Q: The target is a Holliday junction resolvase from Nitrososphaerota: MSYKRGRRLEYEVRDLFASRGWLVVRAAGSKPVDLVCIKGGQAVLVECKYNDRPSHEELEKLSEVSRVSGAKVLLAVRPKYGRLRILDPWTREEYALL

The starting design is an antibody Fv: VH: EVKLEESGGGLVQPGGSLKLSCAASGFTFSSSSMSWVRQTPDKRLELVAATFGADDETYYPDSVKGRFTISRDRAKNTLYLQMSSLKSEDTAMYYCTRLVTGTVNGDSYWGQGTLVTVSA VL: DIVMTQSQKFMSTSVGDRVTVTCKASQNVYNNLAWYQQKPGQSPKGLIYSASNRASGVPDRFIGSGSGTDFTLTISNVQSGDLAEYFCQQSFSEPRTFGAGTKLELK

Modelled complex:
Amino acid sequence: MSYKRGRRLEYEVRDLFASRGWLVVRAAGSKPVDLVCIKGGQAVLVECKYNDRPSHEELEKLSEVSRVSGAKVLLAVRPKYGRLRILDPWTREEYALL
Amino acid sequence: EVKLEESGGGLVQPGGSLKLSCAASGFTFSSSSMSWVRQTPDKRLELVAATFGADDETYYPDSVKGRFTISRDRAKNTLYLQMSSLKSEDTAMYYCTRLVTGTVNGDSYWGQGTLVTVSA
Amino acid sequence: DIVMTQSQKFMSTSVGDRVTVTCKASQNVYNNLAWYQQKPGQSPKGLIYSASNRASGVPDRFIGSGSGTDFTLTISNVQSGDLAEYFCQQSFSEPRTFGAGTKLELK
């Protein structure tokens, strides 16, 4: 994913969560993930990826993030053909952002 | 209310074939990750087939790879398991499931099971 | 494959007691661990996901804990309806694998 495309996706995802009432922080250097989203005392951690298939190494990273944070961990993907989707990284099931 | 209802189990000779069906309702079946899990007579649970999200990527453990095929018909909200070259060790209760995986949806779904007996 | 070990096949308890079921993974599964309850003649039912999160409708007396390789399910104030078999399952790596189960019995 190009640097420009990756930054644009992060902004798109930030704006989506903000439109649903979440406080969104973009993490410096994308660590531990790209976005930290907070609403009503709960946090979700969002990794943005241009395609929809995390590598094994990426899943290890997200599993450690889940273990340490205790928060929901989401993958925001924009596939080559299709709309932005917010997924569980392990199942690829879609998360309904309310 | 979520419902999963398996059918198609029965008695079959070694080397035979069966196709299991699972009728699903009460949740978004078309985009869910679904599995077949069997429980052998000693009560051990074993995943034997999985399909993931909307893209229908599949997984099979080595014990059944090449013999079992998971598929689904999204129009009918039905999951299938085609079993072939059946062996006595395939004797088990077969459950249609959505297993707990990931961090987001912690609810599992299980049918009542359908019994497959492989016996000469 | 990741081997999930539940060293206690049977545990005896009384209504009102506190009981702890253990589960050990053969390698790091992070917090990708679930617990299931199976009552006699019934299908398994999900209790815990992500090591410590209760599934919908699961009472507060079911407490999951641990990470990495060592996990526990603690049942406080045991009820007669809790007399069942309990399985752990790792969900980090395919195939997802289960422990052999721990059956909770009344003294």
């Amino acid at each position: 994913m190009s640097y420009k495309r990756g930054r644009r996706l992060e902004y798109e995802v930030r704006d989506l969560f903000a439109s649903r009432g979440w406080l969104v922080v973009r993490a410096a250097g994308s660590k531990p993930v790209d976005l930290v989203c907070i609403k009503g005392g709960q946090a979700v951690l969002v990794e943005c990826k241009y395609n929809d298939r995390p590598s094994h190494e990426e899943l290890e990273k997200l599993s450690e993030v889940s273990r340490v944070s205790g928060a929901k961990v989401l993958l925001a993907v924009r596939p080559k053909y299709g709309r932005l989707r917010i997924l569980d990284p392990w199942t690829r099931e879609e998360y309904a952002l309310l | 209310e979520v419902k999963l209802e398996e059918s198609g189990g029965g008695l079959v000779q070694p080397g035979g074939s069966l196709k299991l069906s699972c009728a699903a309702s009460g949740f978004t079946f078309s985009s869910s990750s679904m599995s077949w899990v069997r429980q052998t007579p000693d009560k051990r649970l074993e995943l034997v087939a999985a399909t993931f999200g909307a893209d229908d990527e599949t997984y099979y453990p080595d014990s059944v790879k090449g013999r079992f095929t998971i598929s689904r018909d999204r129009a009918k909200n039905t999951l299938y398991l085609q079993m072939s070259s059946l062996k006595s060790e395939d004797t088990a209760m077969y459950y249609c499931t959505r297993l707990v995986t990931g961090t987001v949806n912690g609810d599992s779904y299980w049918g009542q099971g359908t019994l497959v007996t492989v016996s000469a | 494959d990741i081997v999930m070990t539940q060293s206690q096949k049977f545990m005896s308890t009384s209504v009102g007691d506190r009981v702890t079921v253990t589960c050990k993974a053969s390698q790091n599964v992070y917090n990708n661990l679930a617990w299931y309850q199976q009552k006699p003649g019934q299908s398994p039912k999900g209790l815990i996901y992500s090591a410590s999160n209760r599934a919908s409708g699961v009472p507060d007396r079911f407490i999951g804990s641990g990470s990495g390789t060592d996990f526990t399910l603690t049942i406080s104030n045991v009820q007669s309806g809790d007399l069942a078999e309990y399985f752990c399952q790792q969900s980090f790596s395919e195939p997802r694998t289960f422990g052999a189960g721990t059956k909770l019995e009344l003294k």

How does it sit on the target?

A: All structures and binding outcomes here are computed, not measured. Numbering runs sequentially along each chain.

The heavy chain meets the target's loops. Heavy Asp55 forms salt bridges with target Arg53 and Arg92, heavy Glu57 with target Arg53, and heavy Arg98 with target Glu93, while CDR-H3 rests against target Trp90 and Tyr95. The light chain covers a target helix from Glu60 to Arg67. Each trial edits the incumbent, the best design so far.

Q: Would heavy S33T make the design bind any differently?

A: No, essentially no differently in the prediction. Like serine, threonine at this CDR-H1 position hydrogen-bonds to the backbone of target Thr91 and contacts target Glu93. Heavy Ala54 gains contacts and light Asn31 loses a hydrogen bond, with no net benefit. Serine stays.

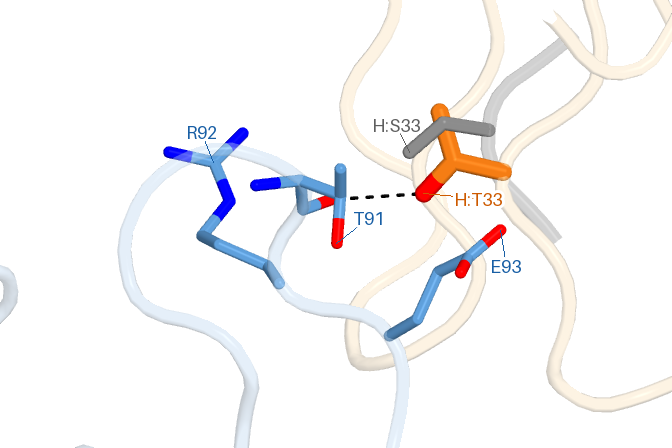
Heavy S33T, with the old side chain gray, the new one orange, and target Thr91, Arg92 and Glu93 blue. Dashes in these pictures mark polar contacts in a single prediction; the text follows the consensus of the predictions, so the two can differ.

Q: Does heavy S33R leave the target bound more firmly?

A: Yes, more firmly, as modelled. Arginine gives up serine's hydrogen bond to target Thr91 and lies against that residue instead, keeping the backbone bond to target Glu93. Heavy Gly53 gains a backbone bond with target Thr91, and heavy Ala54 engages target Arg85 and Leu87. Better seating of CDR-H2 may contribute, though threonine also brings in heavy Ala54 without benefit. S33R is carried forward.

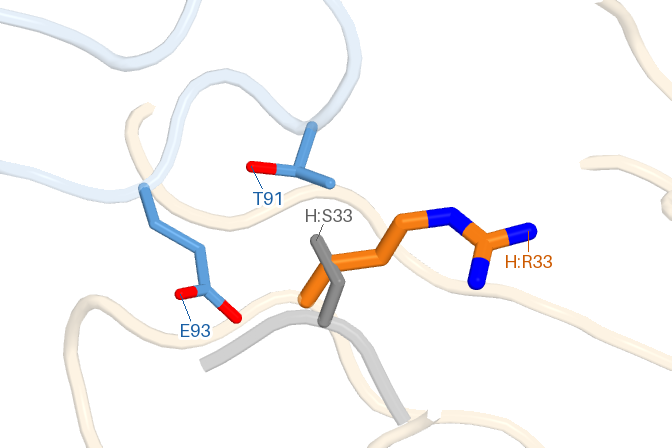
Heavy S33R beside target Thr91 and Glu93.

Q: How does light F92K alter the interaction?

A: The predicted interaction is diminished. In CDR-L3, phenylalanine covers target His56, Glu60 and Ser63. Lysine trades that for a salt bridge with target Glu60, to which light Tyr30 also gains a hydrogen bond. Broad ring packing seems worth more here than a charge pair, so phenylalanine stays.

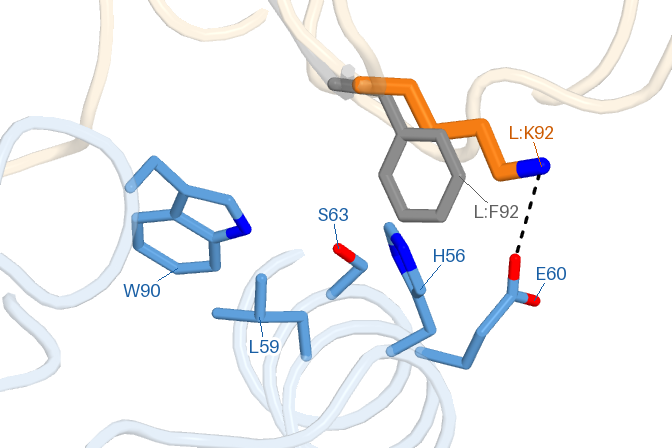
Light F92K with target His56, Leu59, Glu60, Ser63 and Trp90.

Q: Is binding worse or better with light Y30N?

A: Far worse, by prediction. The CDR-L1 tyrosine lies along target Glu60, Ser63 and Glu64. With asparagine the complex cannot be placed reliably, so its contacts are unknown. A small amide probably cannot replace the ring's surface against the helix. Tyrosine stays.

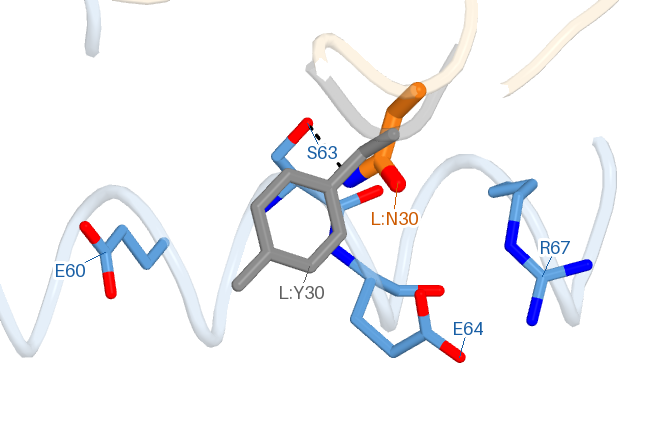
Light Y30N with target Glu60, Ser63, Glu64 and Arg67.

Q: Is the heavy A54S variant a stronger binder?

A: No, it is expected to bind about as well. Either residue in CDR-H2 bonds through its backbone to target Arg85 and Arg92 and touches target Leu87. Serine adds a hydrogen bond to the target Arg92 backbone, while heavy Asp55 loses packing against that arginine, perhaps offsetting it. The incumbent stands.

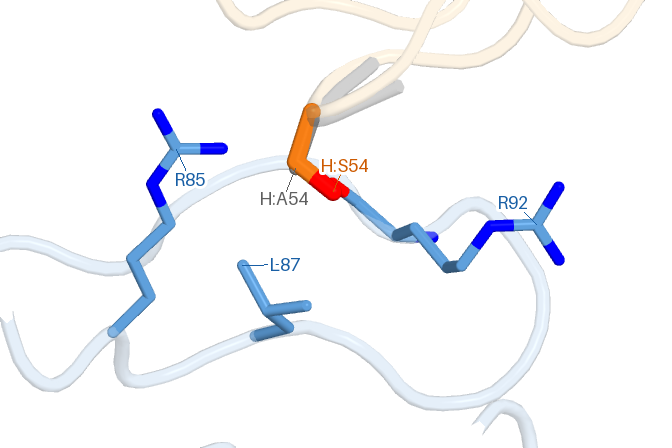
Heavy A54S near target Arg85, Leu87 and Arg92.

Q: True or false: heavy F52H would boost affinity.

A: False; predicted affinity falls sharply. This CDR-H2 phenylalanine presses against target Thr91 and Arg92, and histidine yields no trustworthy binding arrangement. Its smaller, more polar ring may be a poor substitute in that packing. The edit is dropped.

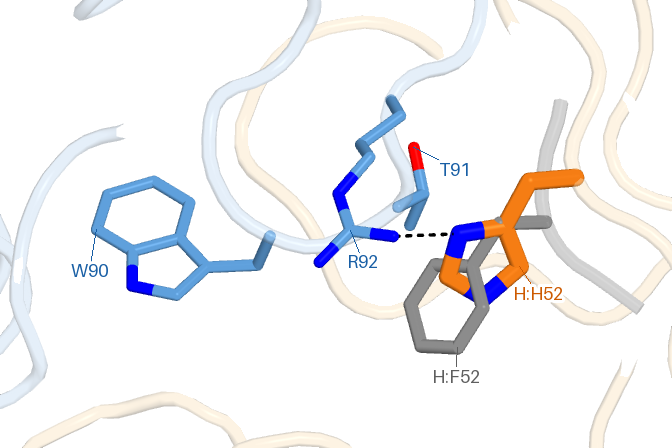
Heavy F52H with target Trp90, Thr91 and Arg92.

Q: Would heavy S32R bind any differently from the incumbent?

A: No, the computed binding is much the same. The CDR-H1 serine only grazes target Glu93, whereas arginine packs against it and forms a salt bridge. Heavy Arg98 already pairs with that glutamate, which may leave little for another positive charge to add. Serine stays.

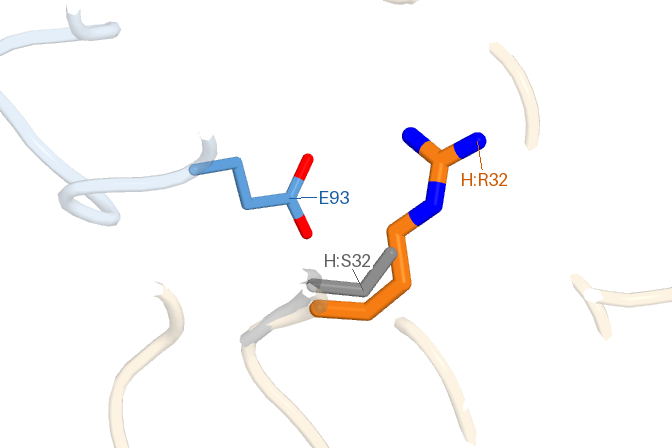
Heavy S32R beside target Glu93.

Q: I'm curious whether light N32R holds the target more firmly.

A: Yes, more firmly, according to the prediction. The CDR-L1 asparagine hydrogen-bonds to target Ser63. Arginine instead lies against target Ser63 and Trp90 and hydrogen-bonds to target Ser66. Its length plausibly helps by engaging both the helix and the loop tryptophan. N32R joins heavy S33R in the incumbent.

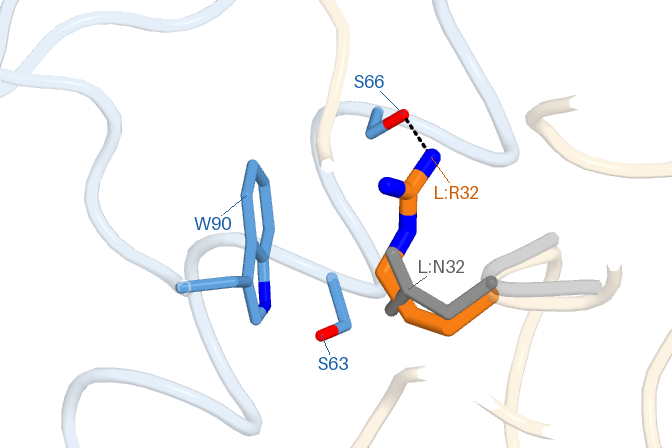
Light N32R among target Ser63, Ser66 and Trp90.

Q: State how heavy G102F alters the interaction.

A: It leaves the modelled strength essentially unaltered. The CDR-H3 glycine scarcely reaches target Asp88 and Trp90. Phenylalanine settles on the tryptophan, but heavy Thr103 shifts its packing from there to target Asp88, and heavy Arg33 loses its backbone bond to target Glu93. This looks like an even trade, and glycine stays.

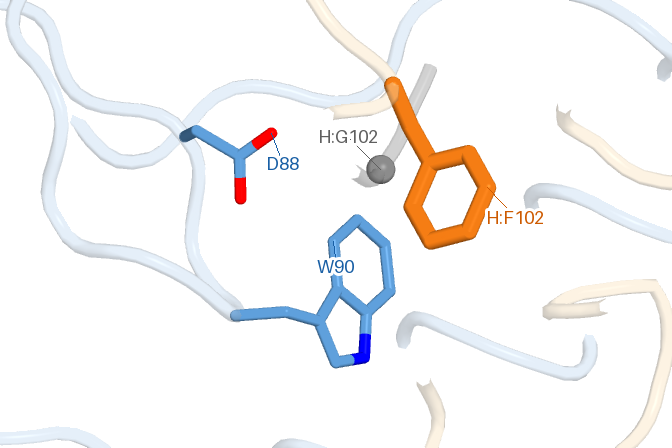
Heavy G102F near target Asp88 and Trp90.

Q: Is binding worse or better with heavy N105T?

A: Neither; it is predicted to be about unchanged. Neither residue at this CDR-H3 position keeps a lasting contact with the target. Light Asn31 loses its bond to the target Ser66 backbone and light Arg32 its packing on target Ser63, at no evident cost. The incumbent stands.

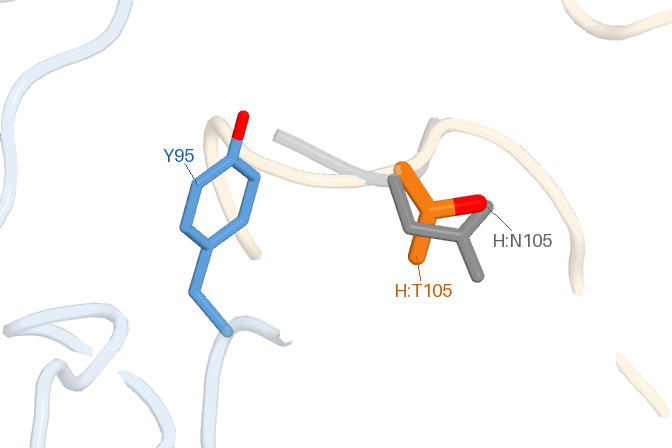
Heavy N105T with target Tyr95.

Q: Is the light P95S variant a stronger binder?

A: No, it binds about as well in the model. Neither proline nor serine here in CDR-L3 engages the target consistently. Heavy Val104 gains a backbone bond to target Lys72, to no apparent advantage. Proline stays.

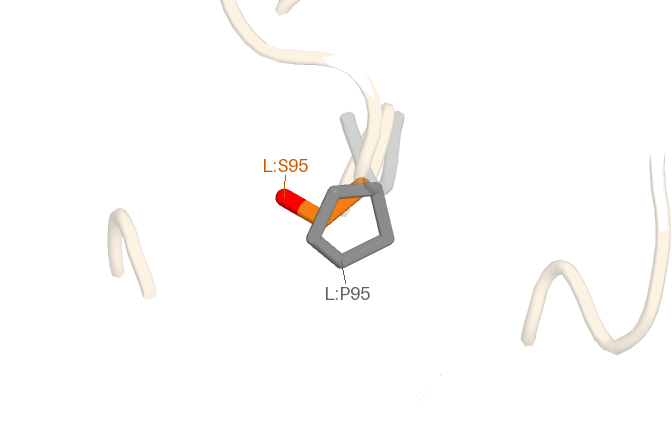
Light P95S, with no target residue near enough to draw.

Q: True or false: light R32Q would raise affinity.

A: False; computed affinity goes down. Glutamine still meets target Trp90 but loses the packing on target Ser63 and the bond to target Ser66. The shorter polar side chain seems to offer too little in return, even with heavy Val104 bonding to target Lys72. Arginine stays.

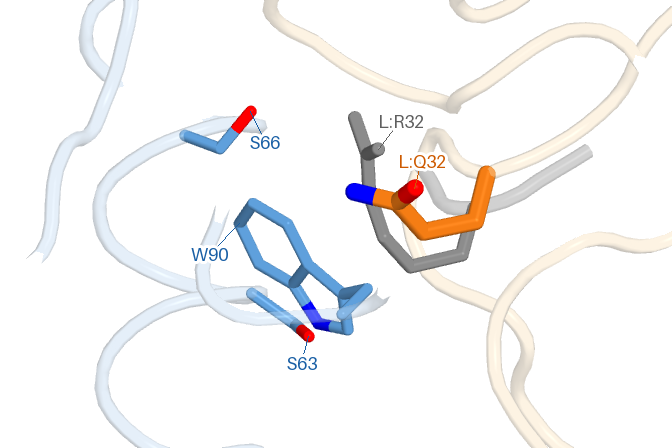
Light R32Q with target Ser63, Ser66 and Trp90.

Q: Would heavy F52K change how strongly the design binds?

A: Yes, it is predicted to bind far more weakly. The ring's packing on target Thr91 and Arg92 disappears, lysine finds no stable partner, and the antibody sits differently. Together with the histidine result, this suggests that phenylalanine anchors the binding arrangement. It is retained.

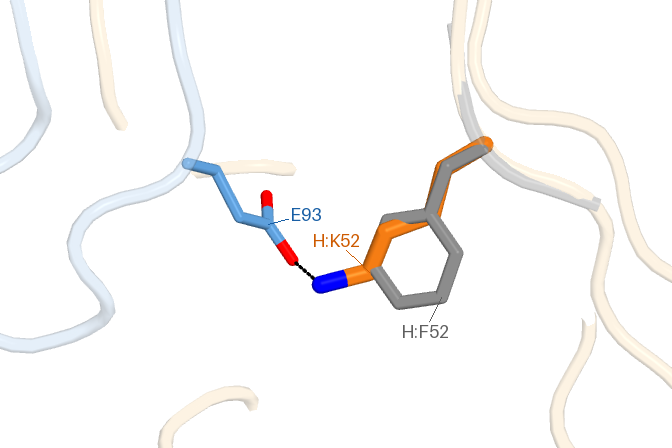
Heavy F52K with target Glu93, the old binder laid onto the new pose.

Q: Does heavy E57D leave the target more firmly bound?

A: No, about as firmly, as modelled. Both acids at this CDR-H2 position lie against target Arg53 and form salt bridges with target Arg53 and Arg92. The flexible arginines presumably accommodate the shorter side chain. Glutamate stays.

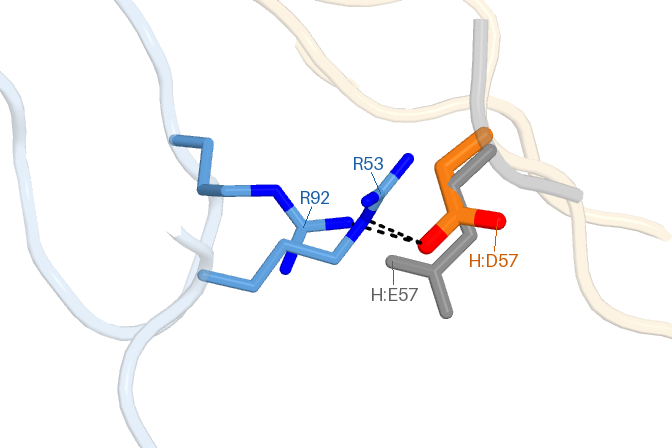
Heavy E57D beside target Arg53 and Arg92.

Q: How does light R32P affect the interaction?

A: The predicted interaction is greatly diminished. Arginine's contacts with target Ser63, Ser66 and Trp90 shrink to a faint touch on the first. Light Asn31 also loses its bond to the target Ser66 backbone, and heavy Ala54 its bond to target Arg85, though heavy Val104 gains one to target Lys72. Proline lacks reach, and its constrained backbone may disturb CDR-L1. The edit is dropped.

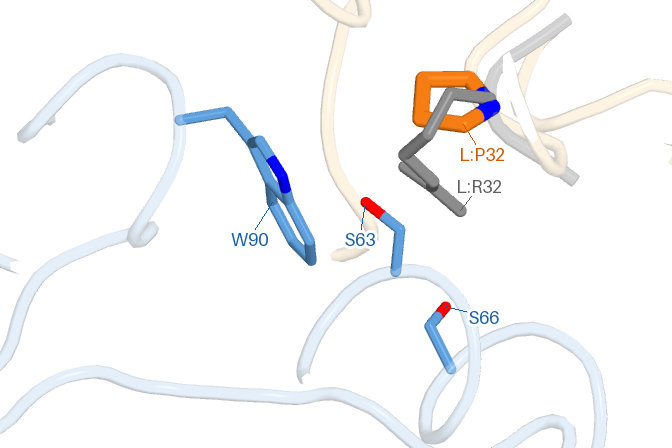
Light R32P with target Ser63, Ser66 and Trp90.

Q: Is binding worse or better with light Y30E?

A: Much worse in the prediction. Tyrosine spans target Glu60, Ser63 and Glu64; glutamate touches target Ser63 and Arg67 but brings its negative charge close to target Glu64. Light Asn31 loses its bonds to target Ser66, and heavy Thr103 its bond to target Val73. Repulsion may contribute, but neutral asparagine also fares badly, so losing the ring is the likelier shared cause. Tyrosine stays.

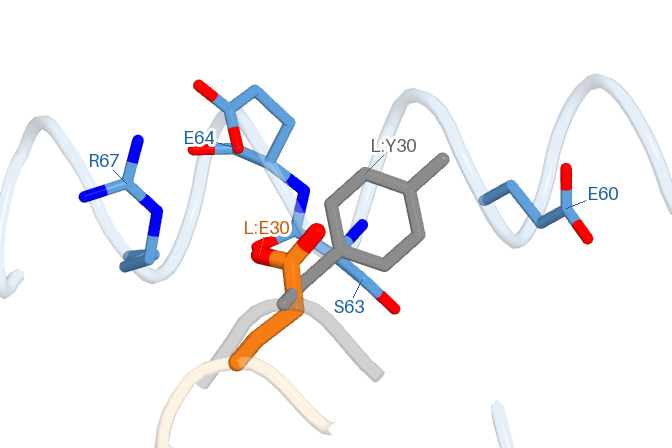
Light Y30E with target Glu60, Ser63, Glu64 and Arg67.

Q: Is the light R32I variant a stronger binder?

A: No, it is expected to bind about as well. Isoleucine keeps the contact with target Trp90 and loses those with target Ser63 and Ser66, while heavy Val104 bonds to target Lys72. Glutamine shows the same pattern yet fares worse, so contacts alone do not explain this. Isoleucine's hydrophobic surface may suit the tryptophan well enough to compensate. Arginine stays.

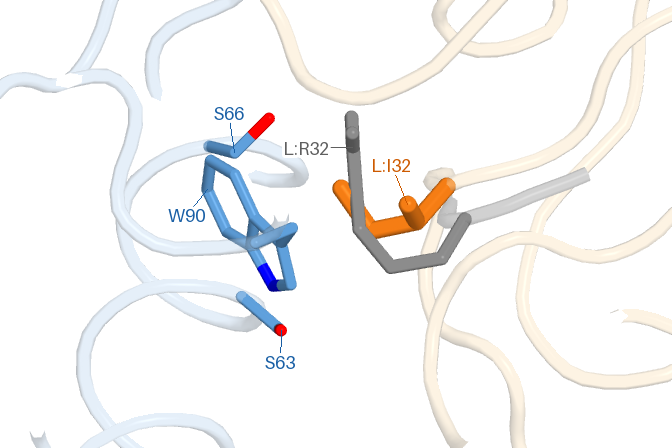
Light R32I with target Ser63, Ser66 and Trp90.

Q: Which design is best overall?

A: The one carrying heavy S33R and light N32R: VH: EVKLEESGGGLVQPGGSLKLSCAASGFTFSSSRMSWVRQTPDKRLELVAATFGADDETYYPDSVKGRFTISRDRAKNTLYLQMSSLKSEDTAMYYCTRLVTGTVNGDSYWGQGTLVTVSA VL: DIVMTQSQKFMSTSVGDRVTVTCKASQNVYNRLAWYQQKPGQSPKGLIYSASNRASGVPDRFIGSGSGTDFTLTISNVQSGDLAEYFCQQSFSEPRTFGAGTKLELK

It is predicted to bind far better than the starting design, and its interface is modelled with confidence.

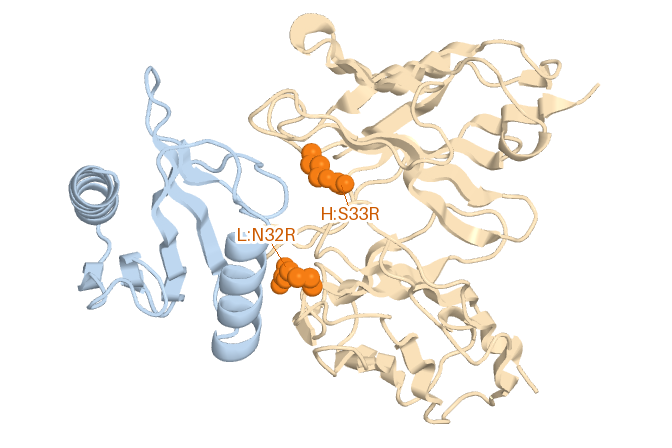
The whole final complex, with the target pale blue, the binder pale orange, and the side chains from heavy S33R and light N32R as orange spheres.

Q: What does this target want from a binder?

A: The predictions favor aromatic packing on both parts of the site: heavy Phe52 against target Thr91 and Arg92, and light Tyr30 and Phe92 along the helix around target Ser63. At heavy position 33 they prefer arginine lying against target Thr91 to a small hydroxyl side chain. At light position 32 they favor arginine or isoleucine against target Trp90, suggesting that nonpolar surface matters there and positive charge is optional.

The best design also keeps heavy Asp55 and Glu57 facing the target's arginines, with either acid serving at heavy position 57, and heavy Arg98 paired with target Glu93. Heavy Gly53 and Ala54 supply backbone bonds to the target.

The predictions argue against swapping the aromatics for the polar or charged residues tried, even where a salt bridge results, and against glutamine or proline at light position 32. Extra contacts from heavy positions 32, 54 and 102 bring no clear predicted gain, so each new contact needs weighing against what it displaces or duplicates.